Tuning an antibody Fv against an Orc1-like AAA ATPase domain-containing protein

The target is an Orc1-like AAA ATPase domain-containing protein from Actinomycetes.

Target sequence, possibly a single domain: MGKSRLVQEFCDRSGVPYVVFQATRGRNAVAERADFAAALAQSPLSGADLVAGLQAADWNQALRSLAVAVPDDAPSTAVIDEVPWLVEQDGEFEGALQTVWDRHLSAKPVLLLLVGSDMSVMEALGPMAVRSSAGPRR

Starting Fv, numbered sequentially along each chain: VH: QVQLQQSGAELMKPGASVKISCKSTGYTYNSDAMEWIKQRPGHGLEWIGEIDTRDGETNYNEKFKGKATFTADTSSNTAYMQLSSLTFEDSAVYYCARGIEIWDSPILVYWGQGTSVTVSS VL: DIVMTQSPSSLSASLGGRVTITCKASQDVGNDIGWYQHRPGKGPRLLIHYVVNRRPGIPSRFSGGGSGRDYSFNISNLEPEDIATYYCLQSSNGLTFGGGTKLEIK

In silico complex, binder last:
């Protein structure tokens, strides 16, 4: 709860369009991907309307929809909160995220923030590394 | 808002060449292709080919190789199709459309208004 | 080259009715199928992509289905603005339109 408010405040102060998706403990992967698609469709990202209503069959497709939604030529931020729940729900999530980052997101001016039990914040212009944390951080 | 504005109607003689333009305004996806589509009177839609506006790579429907040539000018956000050696079968409405790639497959979300080409003696 | 065989070539139906249009691909197209509406005097419009996904603002009375080589498109509760020619499009390898279906409402 406190981490989500802090991330929200960071995104608000950044001045760029952003999307926030928060995973839900115990939710099945199909439902999580539907929630992710809804977050994208409701976001102010320039490509949100292109991905609205898409029914992703796996996290690779869902994350590629994020790649379509983020603009090529202006900065934006994407937040995936409670990443450990997603990894628990679908063992292929982390691999899909790395693949989509490497192939579709890394050349775009997007900041991808991965948040979990320990808050991890990544910020970059251009290529971005995917990070996941298991311990306390400040 | 994305808009595609095509050049005006053309009256041409057999054997001539014509160049049709398609100008994009509004937000553009620089990694997207411009698609070209033909519709003859009384016929359906037929894909001519595409040009990747980022690197100029083209992909032609085999039927139109030698007939159509695509170019693009990124500084003006304008794509072009030239039709050579015109015949009466080239009389058609020609559309441009943005081929936005979703899950490795383009969808044609934004369309130009069409350019009528009439070939007559 | 992928061929799309669209049936029927024309339809006549009543207001409030239901129509079905089919497309058969010459090979498996991996669900890379879209459905387009072309009304007279307007440019074509994307209605449905990836078999089932309606574009924002497209009414739920438009629907799609199928897999592999066999795909369908349905319009229920027909309205006067549905008068148009409808096309399937495969985008798996190059782009191929079906032959089109001209819908008239009597």
């Amino acid at each position: 709860m406190g981490k989500s408010r802090l991330v929200q405040e960071f995104c608000d102060r950044s001045g760029v369009p952003y999307v926030v998706f928060q995973a839900t403990r115990g939710r099945n992967a199909v439902a999580e991907r539907a929630d992710f698609a809804a977050a994208l469709a409701q976001s102010p990202l320039s490509g949100a309307d292109l991905v609205a209503g898409l029914q992703a069959a796996d996290w690779n497709q869902a994350l590629r929809s994020l790649a379509v939604a983020v603009p090529d030529d202006a900065p934006s931020t994407a937040v995936i909160d409670e990443v450990p729940w997603l990894v628990e729900q679908d063992g292929e999530f982390e691999g899909a995220l790395q693949t989509v980052w490497d192939r579709h997101l890394s050349a775009k001016p997007v900041l991808l923030l991965l948040v979990g039990s320990d808050m991890s914040v990544m910020e970059a212009l251009g290529p971005m590394a995917v990070r996941s944390s298991a311990g306390p951080r400040r | 808002q994305v808009q595609l504005q095509q050049s005006g109607a053309e009256l041409m003689k057999p054997g001539a060449s014509v160049k049709i333009s398609c100008k994009s305004t509004g937000y553009t996806y620089n990694s997207d292709a411009m698609e070209w589509i033909k519709q003859r009177p009384g016929h359906g839609l037929e894909w001519i080919g595409e040009i990747d506006t980022r690197d100029g790579e083209t992909n032609y429907n085999e039927k139109f190789k030698g007939k159509a040539t695509f170019t693009a000018d990124t500084s003006s956000n304008t794509a072009y199709m030239q039709l050579s050696s015109l015949t009466f079968e080239d009389s058609a409405v020609y559309y441009c459309a943005r081929g936005i790639e979703i899950w490795d497959s383009p969808i044609l979300v934004y369309w130009g208004q069409g350019t009528s080409v009439t070939v007559s003696s | 080259d992928i061929v799309m065989t669209q049936s029927p070539s024309s339809l006549s139906a009543s207001l409030g009715g239901r129509v079905t249009i089919t497309c058969k691909a010459s090979q498996d197209v991996g669900n890379d199928i879209g459905w387009y509406q072309h009304r007279p005097g307007k440019g074509p419009r994307l209605l449905i992509h990836y078999v089932v996904n309606r574009r924002p603002g497209i009414p739920s009375r438009f629907s799609g289905g199928g897999s592999g080589r066999d795909y369908s498109f349905n319009i229920s509760n027909l309205e006067p603005e549905d008068i148009a020619t409808y096309y399937c499009l495969q985008s798996s390898n190059g782009l191929t339109f079906g032959g089109g279906t001209k819908l008239e409402i009597k």

Every structure and binding effect here is a prediction model's presumably reasonable guess, not a measurement.

Q: What do heavy-chain Y27F and Y29E in CDR-H1 do alongside light-chain N53L in CDR-L2?

A: The variant ranks worse than the start. Heavy-chain Y27 and Y29 originally hydrogen-bond to the target backbone at D72 and S46 respectively, as light-chain N53 does at Q55. The mutations remove those side-chain donors and put a charge near the target's greasy L50. Either could hurt, but the variant's placement is uncertain.

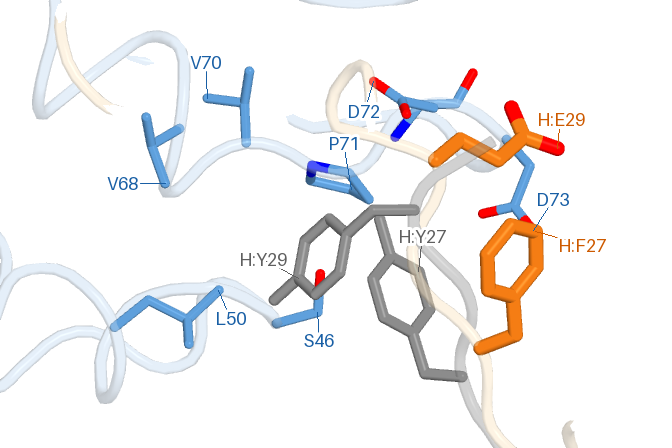
Heavy-chain Y29E and Y27F are overlaid on the earlier pose near target S46, L50, P71 and D72, with old side chains gray, new ones orange and target residues blue. These views use one predicted model apiece and draw its polar contacts as dashes; the text follows the consensus of the predictions, so the two can differ.

Q: What about heavy-chain Y27W with light-chain N53T?

A: This ranks better and becomes the running best. The compact light-chain threonine gives up the bond to target Q55 but sits against G53 as well as L54. The tryptophan loses the tyrosine's contacts and only grazes target D73, while heavy-chain T28 gains a backbone-to-backbone hydrogen bond with target D72. Neither mutation can be credited alone.

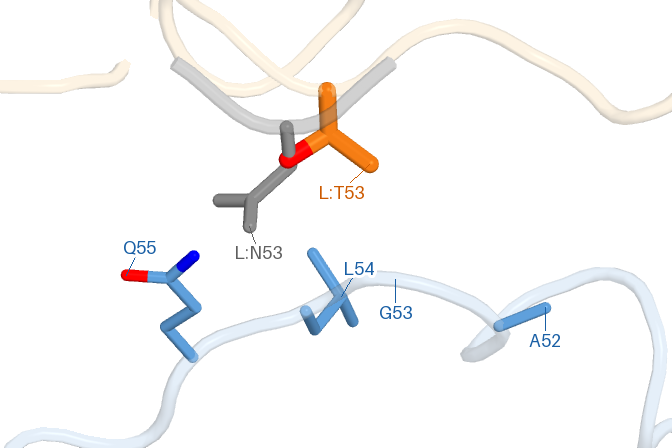
Light-chain N53T is shown beside target A52, G53, L54 and Q55.

Q: How do the aromatic swaps heavy-chain Y29F and W103Y fare?

A: They bring a large predicted loss. In the running best, heavy-chain Y29 leans on target L50, while W103 in CDR-H3 lies against target L54, A56 and Q61 and hydrogen-bonds to S65 and the Q61 backbone. Tyrosine may not reproduce the indole's breadth and bonding geometry, though no reliable pose confirms this.

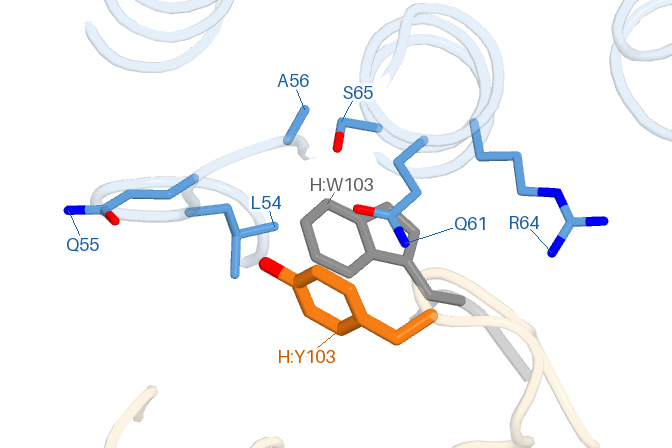
Heavy-chain W103Y appears among target L54, A56, Q61 and S65.

Q: What happens with light-chain I33F in CDR-L1 and L95Y in CDR-L3?

A: The variant scores above the running best, and both mutations are kept. Neither position holds steady contact with the target, before or after. Elsewhere, heavy-chain Y29 gains a hydrogen bond to the target's V68 backbone, and heavy-chain W103 reaches target Q55. The larger rings may adjust loop packing, but direct contacts do not explain the gain.

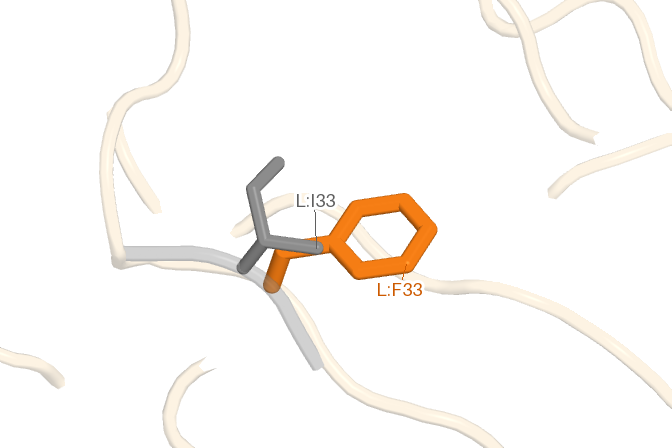
Light-chain I33F is shown with no target residue close enough to draw.

Q: Where do heavy-chain N30S and light-chain T53V leave the design?

A: It ranks worse. The serine keeps the contacts with target D72 and even adds a hydrogen bond. The valine retains target L54 but loses G53, and light-chain R55 trades its salt bridge with target D49 for a hydrogen bond to the L50 backbone. Those light-chain losses may outweigh the new bonds.

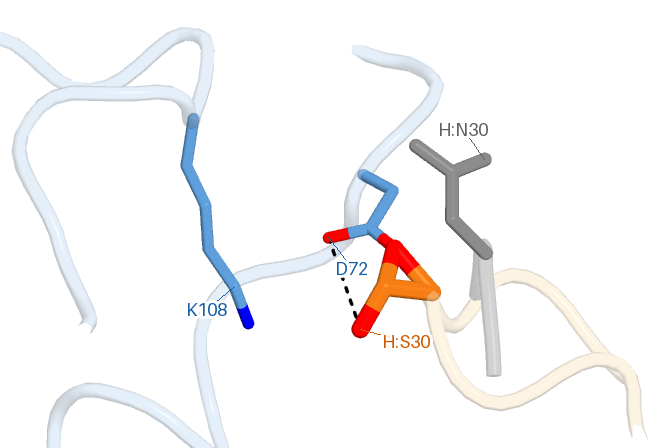
Heavy-chain N30S is drawn with target D72 and K108.

Q: What comes of heavy-chain W27Y together with E101Q and I107V in CDR-H3?

A: A predicted gain makes this the running best. The pose shifts, and the restored tyrosine nestles against target S46, P71, D73 and A74. Heavy-chain T28 gains hydrogen bonds to target D73, and heavy-chain Y29 now bonds to the backbone of target S46 instead of V68. In CDR-H3, position 101 still only brushes target V68, and 107 has no steady contact. The closer CDR-H1 fit is a plausible cause, though no mutation is isolated.

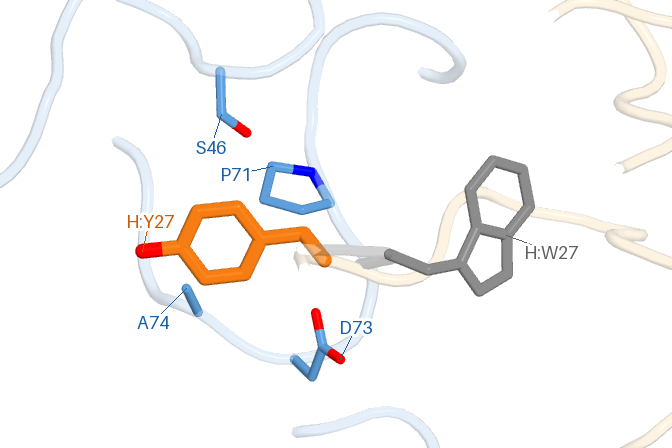
Heavy-chain W27Y sits beside target S46, P71, D73 and A74.

Q: How does CDR-H3 respond to heavy-chain I100V, W103F and Y110L?

A: The variant ranks far worse. Heavy-chain I100 and Y110 both rest on target L50, whereas valine only skims it and leucine makes no steady contact. Phenylalanine keeps target L54 and Q61 but, lacking the indole NH, loses the hydrogen bonds. The pose shifts and CDR-H1 sheds contacts too, suggesting that the smaller side chains underfill the interface.

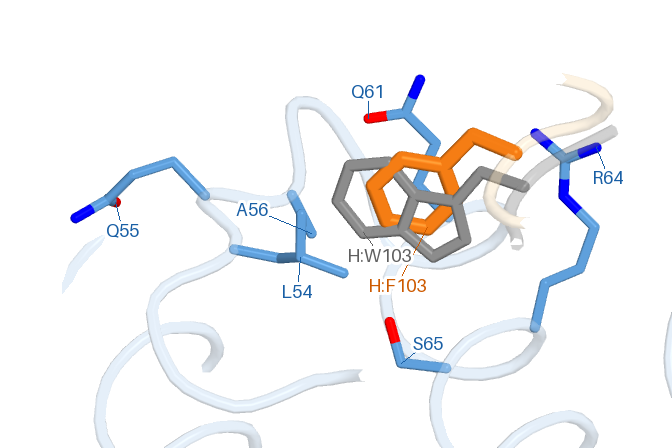
Heavy-chain W103F is shown with target L54, Q61, R64 and S65.

Q: And heavy-chain Y27G, Y29F and Y110V?

A: These are predicted to weaken binding greatly. In the running best, heavy-chain Y29 hydrogen-bonds to target S46 and G47 while its ring meets L50, V70 and P71. In the shifted pose, none of the mutated positions holds steady contact. Losing tyrosine rings and hydroxyls probably costs both nonpolar cover and polar anchoring.

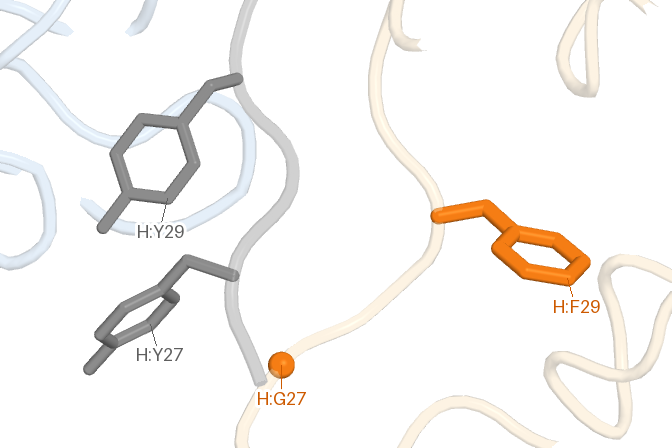
Heavy-chain Y29F and Y27G are shown with the old binder overlaid on the new pose and no target residue close enough to draw.

Q: What is the effect of heavy-chain T28R and I102Q with light-chain R54Y?

A: The variant scores far below the running best. Heavy-chain T28 normally hydrogen-bonds to target D72 and D73, heavy-chain I102 covers target L50 and V68, and light-chain R54 hardly reaches target A52. Arginine may fit poorly despite its acidic neighbors, and glutamine may be too polar for the hydrophobic patch, but the new pose is unresolved.

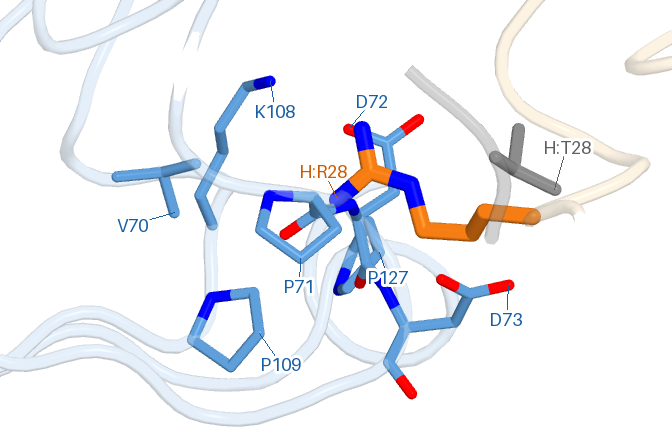
Heavy-chain T28R is overlaid on the earlier pose near target P71, D72, D73 and K108.

Q: How about heavy-chain D104E and Y110R?

A: The predicted loss is large. Heavy-chain D104 forms a salt bridge with target R64, and glutamate keeps the charge but lengthens the reach. Arginine puts a charge where a ring covered target L50. Without a dependable pose, either remains a suspect.

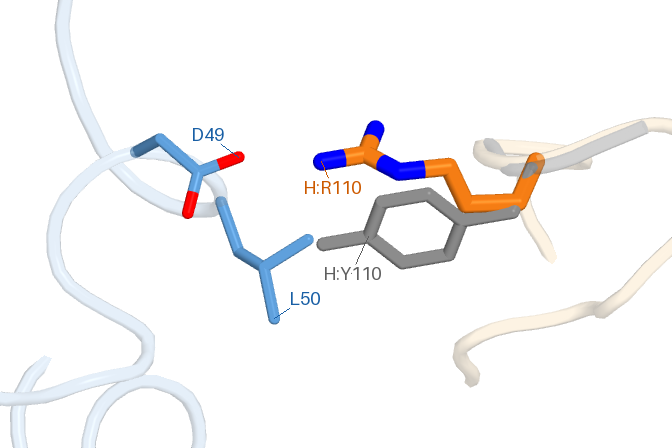
Heavy-chain Y110R is overlaid on the earlier pose beside target D49 and L50.

Q: What follows from heavy-chain N30D and light-chain Y50S?

A: This pair ranks far worse. The backbone of heavy-chain N30 bonds to target D72, so aspartate could bring like charges together. Serine removes the light-chain ring that lies against target L54. Both explanations are tentative, since the variant cannot be placed reliably.

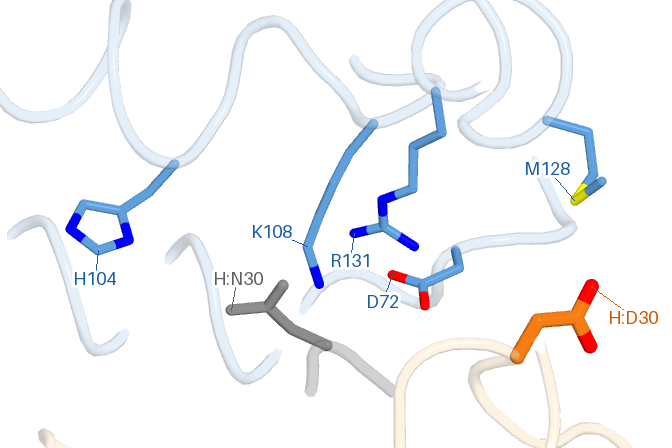
Heavy-chain N30D is overlaid on the earlier pose near target D72, K108 and R131.

Q: What if light-chain Y50S is paired with heavy-chain G26K instead?

A: Binding is again predicted to weaken sharply. Serine loses the hold on target L54, and lysine loses glycine's faint touch on target D73. The pose shifts, pulling heavy-chain Y27 off target P71, D73 and A74. The shared Y50S looks costly, although it is never tested alone.

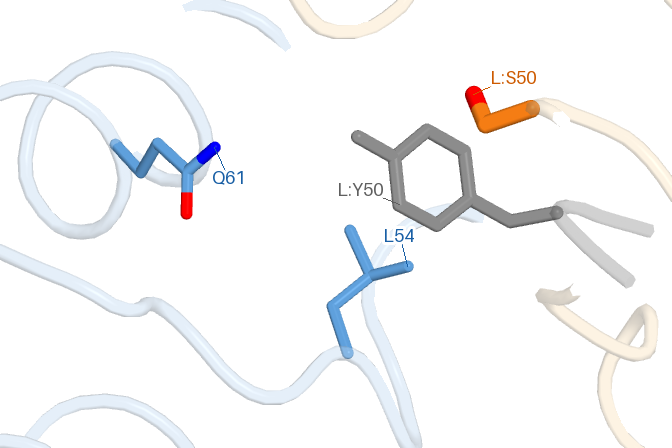
Light-chain Y50S appears with target L54 and Q61.

Q: How do heavy-chain R54K in CDR-H2 and light-chain V52T and N93S compare?

A: They rank about level, and the running best stays. Lysine preserves arginine's salt bridge with target D72, suggesting that either positive side chain serves. Neither light-chain position has steady target contact, before or after.

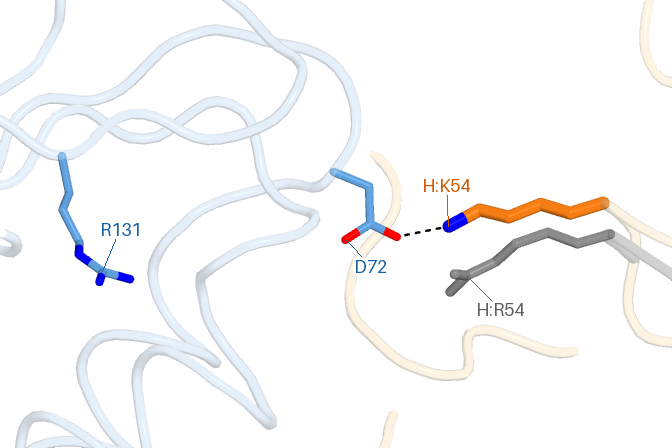
Heavy-chain R54K is drawn beside target D72 and R131.

Q: What do heavy-chain I102S and light-chain P56F bring?

A: The result is a large predicted loss. Serine removes hydrophobic bulk from against target L50 and V68. Phenylalanine replaces a compact, rigid proline tucked against target D49 and A52, and may crowd that spot. The new pose is too uncertain to say which matters more.

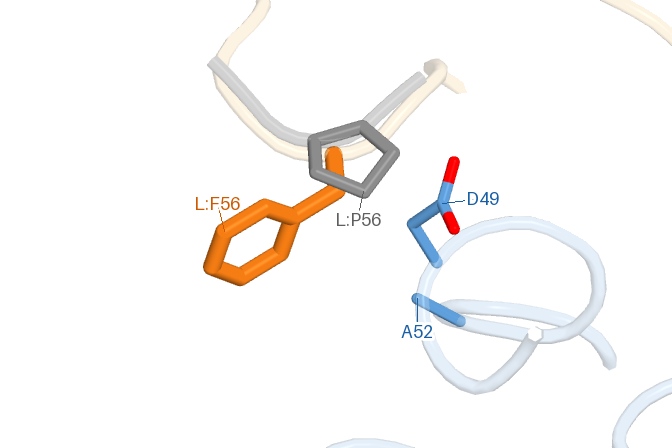
Light-chain P56F is overlaid on the earlier pose beside target D49 and A52.

Q: How does heavy-chain D104V fare with light-chain R55K?

A: It scores far below the running best. Valine cannot replace aspartate's salt bridge to target R64. Light-chain R55 engages both the charge and the backbone of target D49, which lysine's smaller head group may not manage. No trustworthy pose emerges to check this.

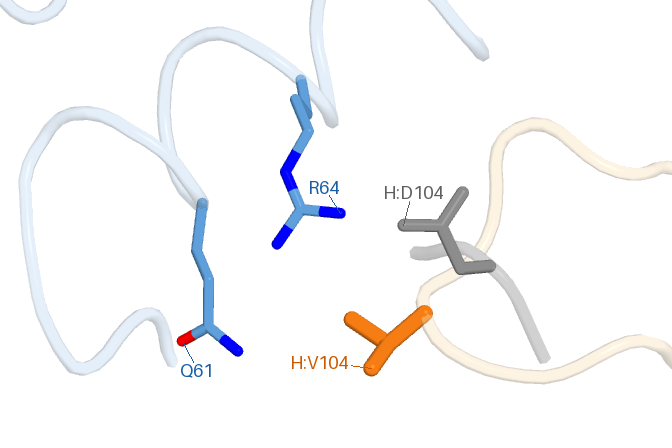
Heavy-chain D104V is overlaid on the earlier pose near target Q61 and R64.

The overall best carries heavy-chain E101Q and I107V and light-chain I33F, N53T and L95Y, with heavy-chain position 27 back to tyrosine. It ranks far better than the start, and its interface is confidently predicted.

Final sequence: VH: QVQLQQSGAELMKPGASVKISCKSTGYTYNSDAMEWIKQRPGHGLEWIGEIDTRDGETNYNEKFKGKATFTADTSSNTAYMQLSSLTFEDSAVYYCARGIQIWDSPVLVYWGQGTSVTVSS VL: DIVMTQSPSSLSASLGGRVTITCKASQDVGNDFGWYQHRPGKGPRLLIHYVVTRRPGIPSRFSGGGSGRDYSFNISNLEPEDIATYYCLQSSNGYTFGGGTKLEIK

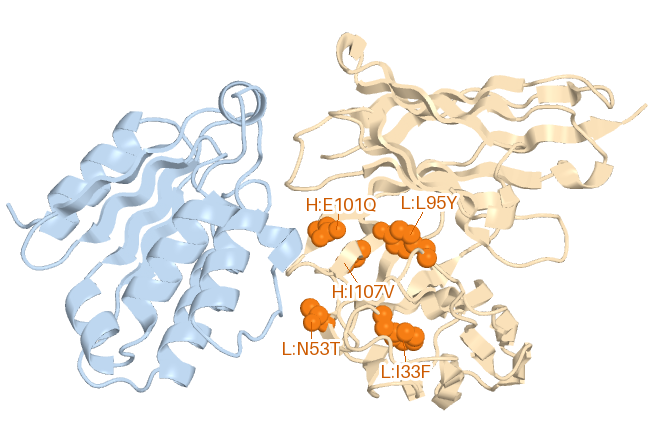
The final complex shows the target in pale blue and the binder in pale orange, with side chains that differ from the start as orange spheres.

Against this target, the predictions favor hydrophobic cover for its L50 and L54. Heavy-chain I100, I102, V109 and Y110 surround the former, while heavy-chain W103 and light-chain H49, Y50 and T53 meet the latter. They also favor aromatics that can hydrogen-bond at heavy-chain 29 and 103, with heavy-chain Y27, T28 and N30 following the target's P71 to A74 loop and compact light-chain P56 beside target A52.

Matched charges complete the modelled interface: heavy-chain D104 with target R64, light-chain R55 with target D49, and arginine or lysine at heavy-chain 54 with target D72. Because the mutations come in groups, single-position lessons remain inferences, but the predictions argue against shrinking the contacting aromatics, making the hydrophobic cover polar, placing an acid near target D72 or disturbing the salt bridges.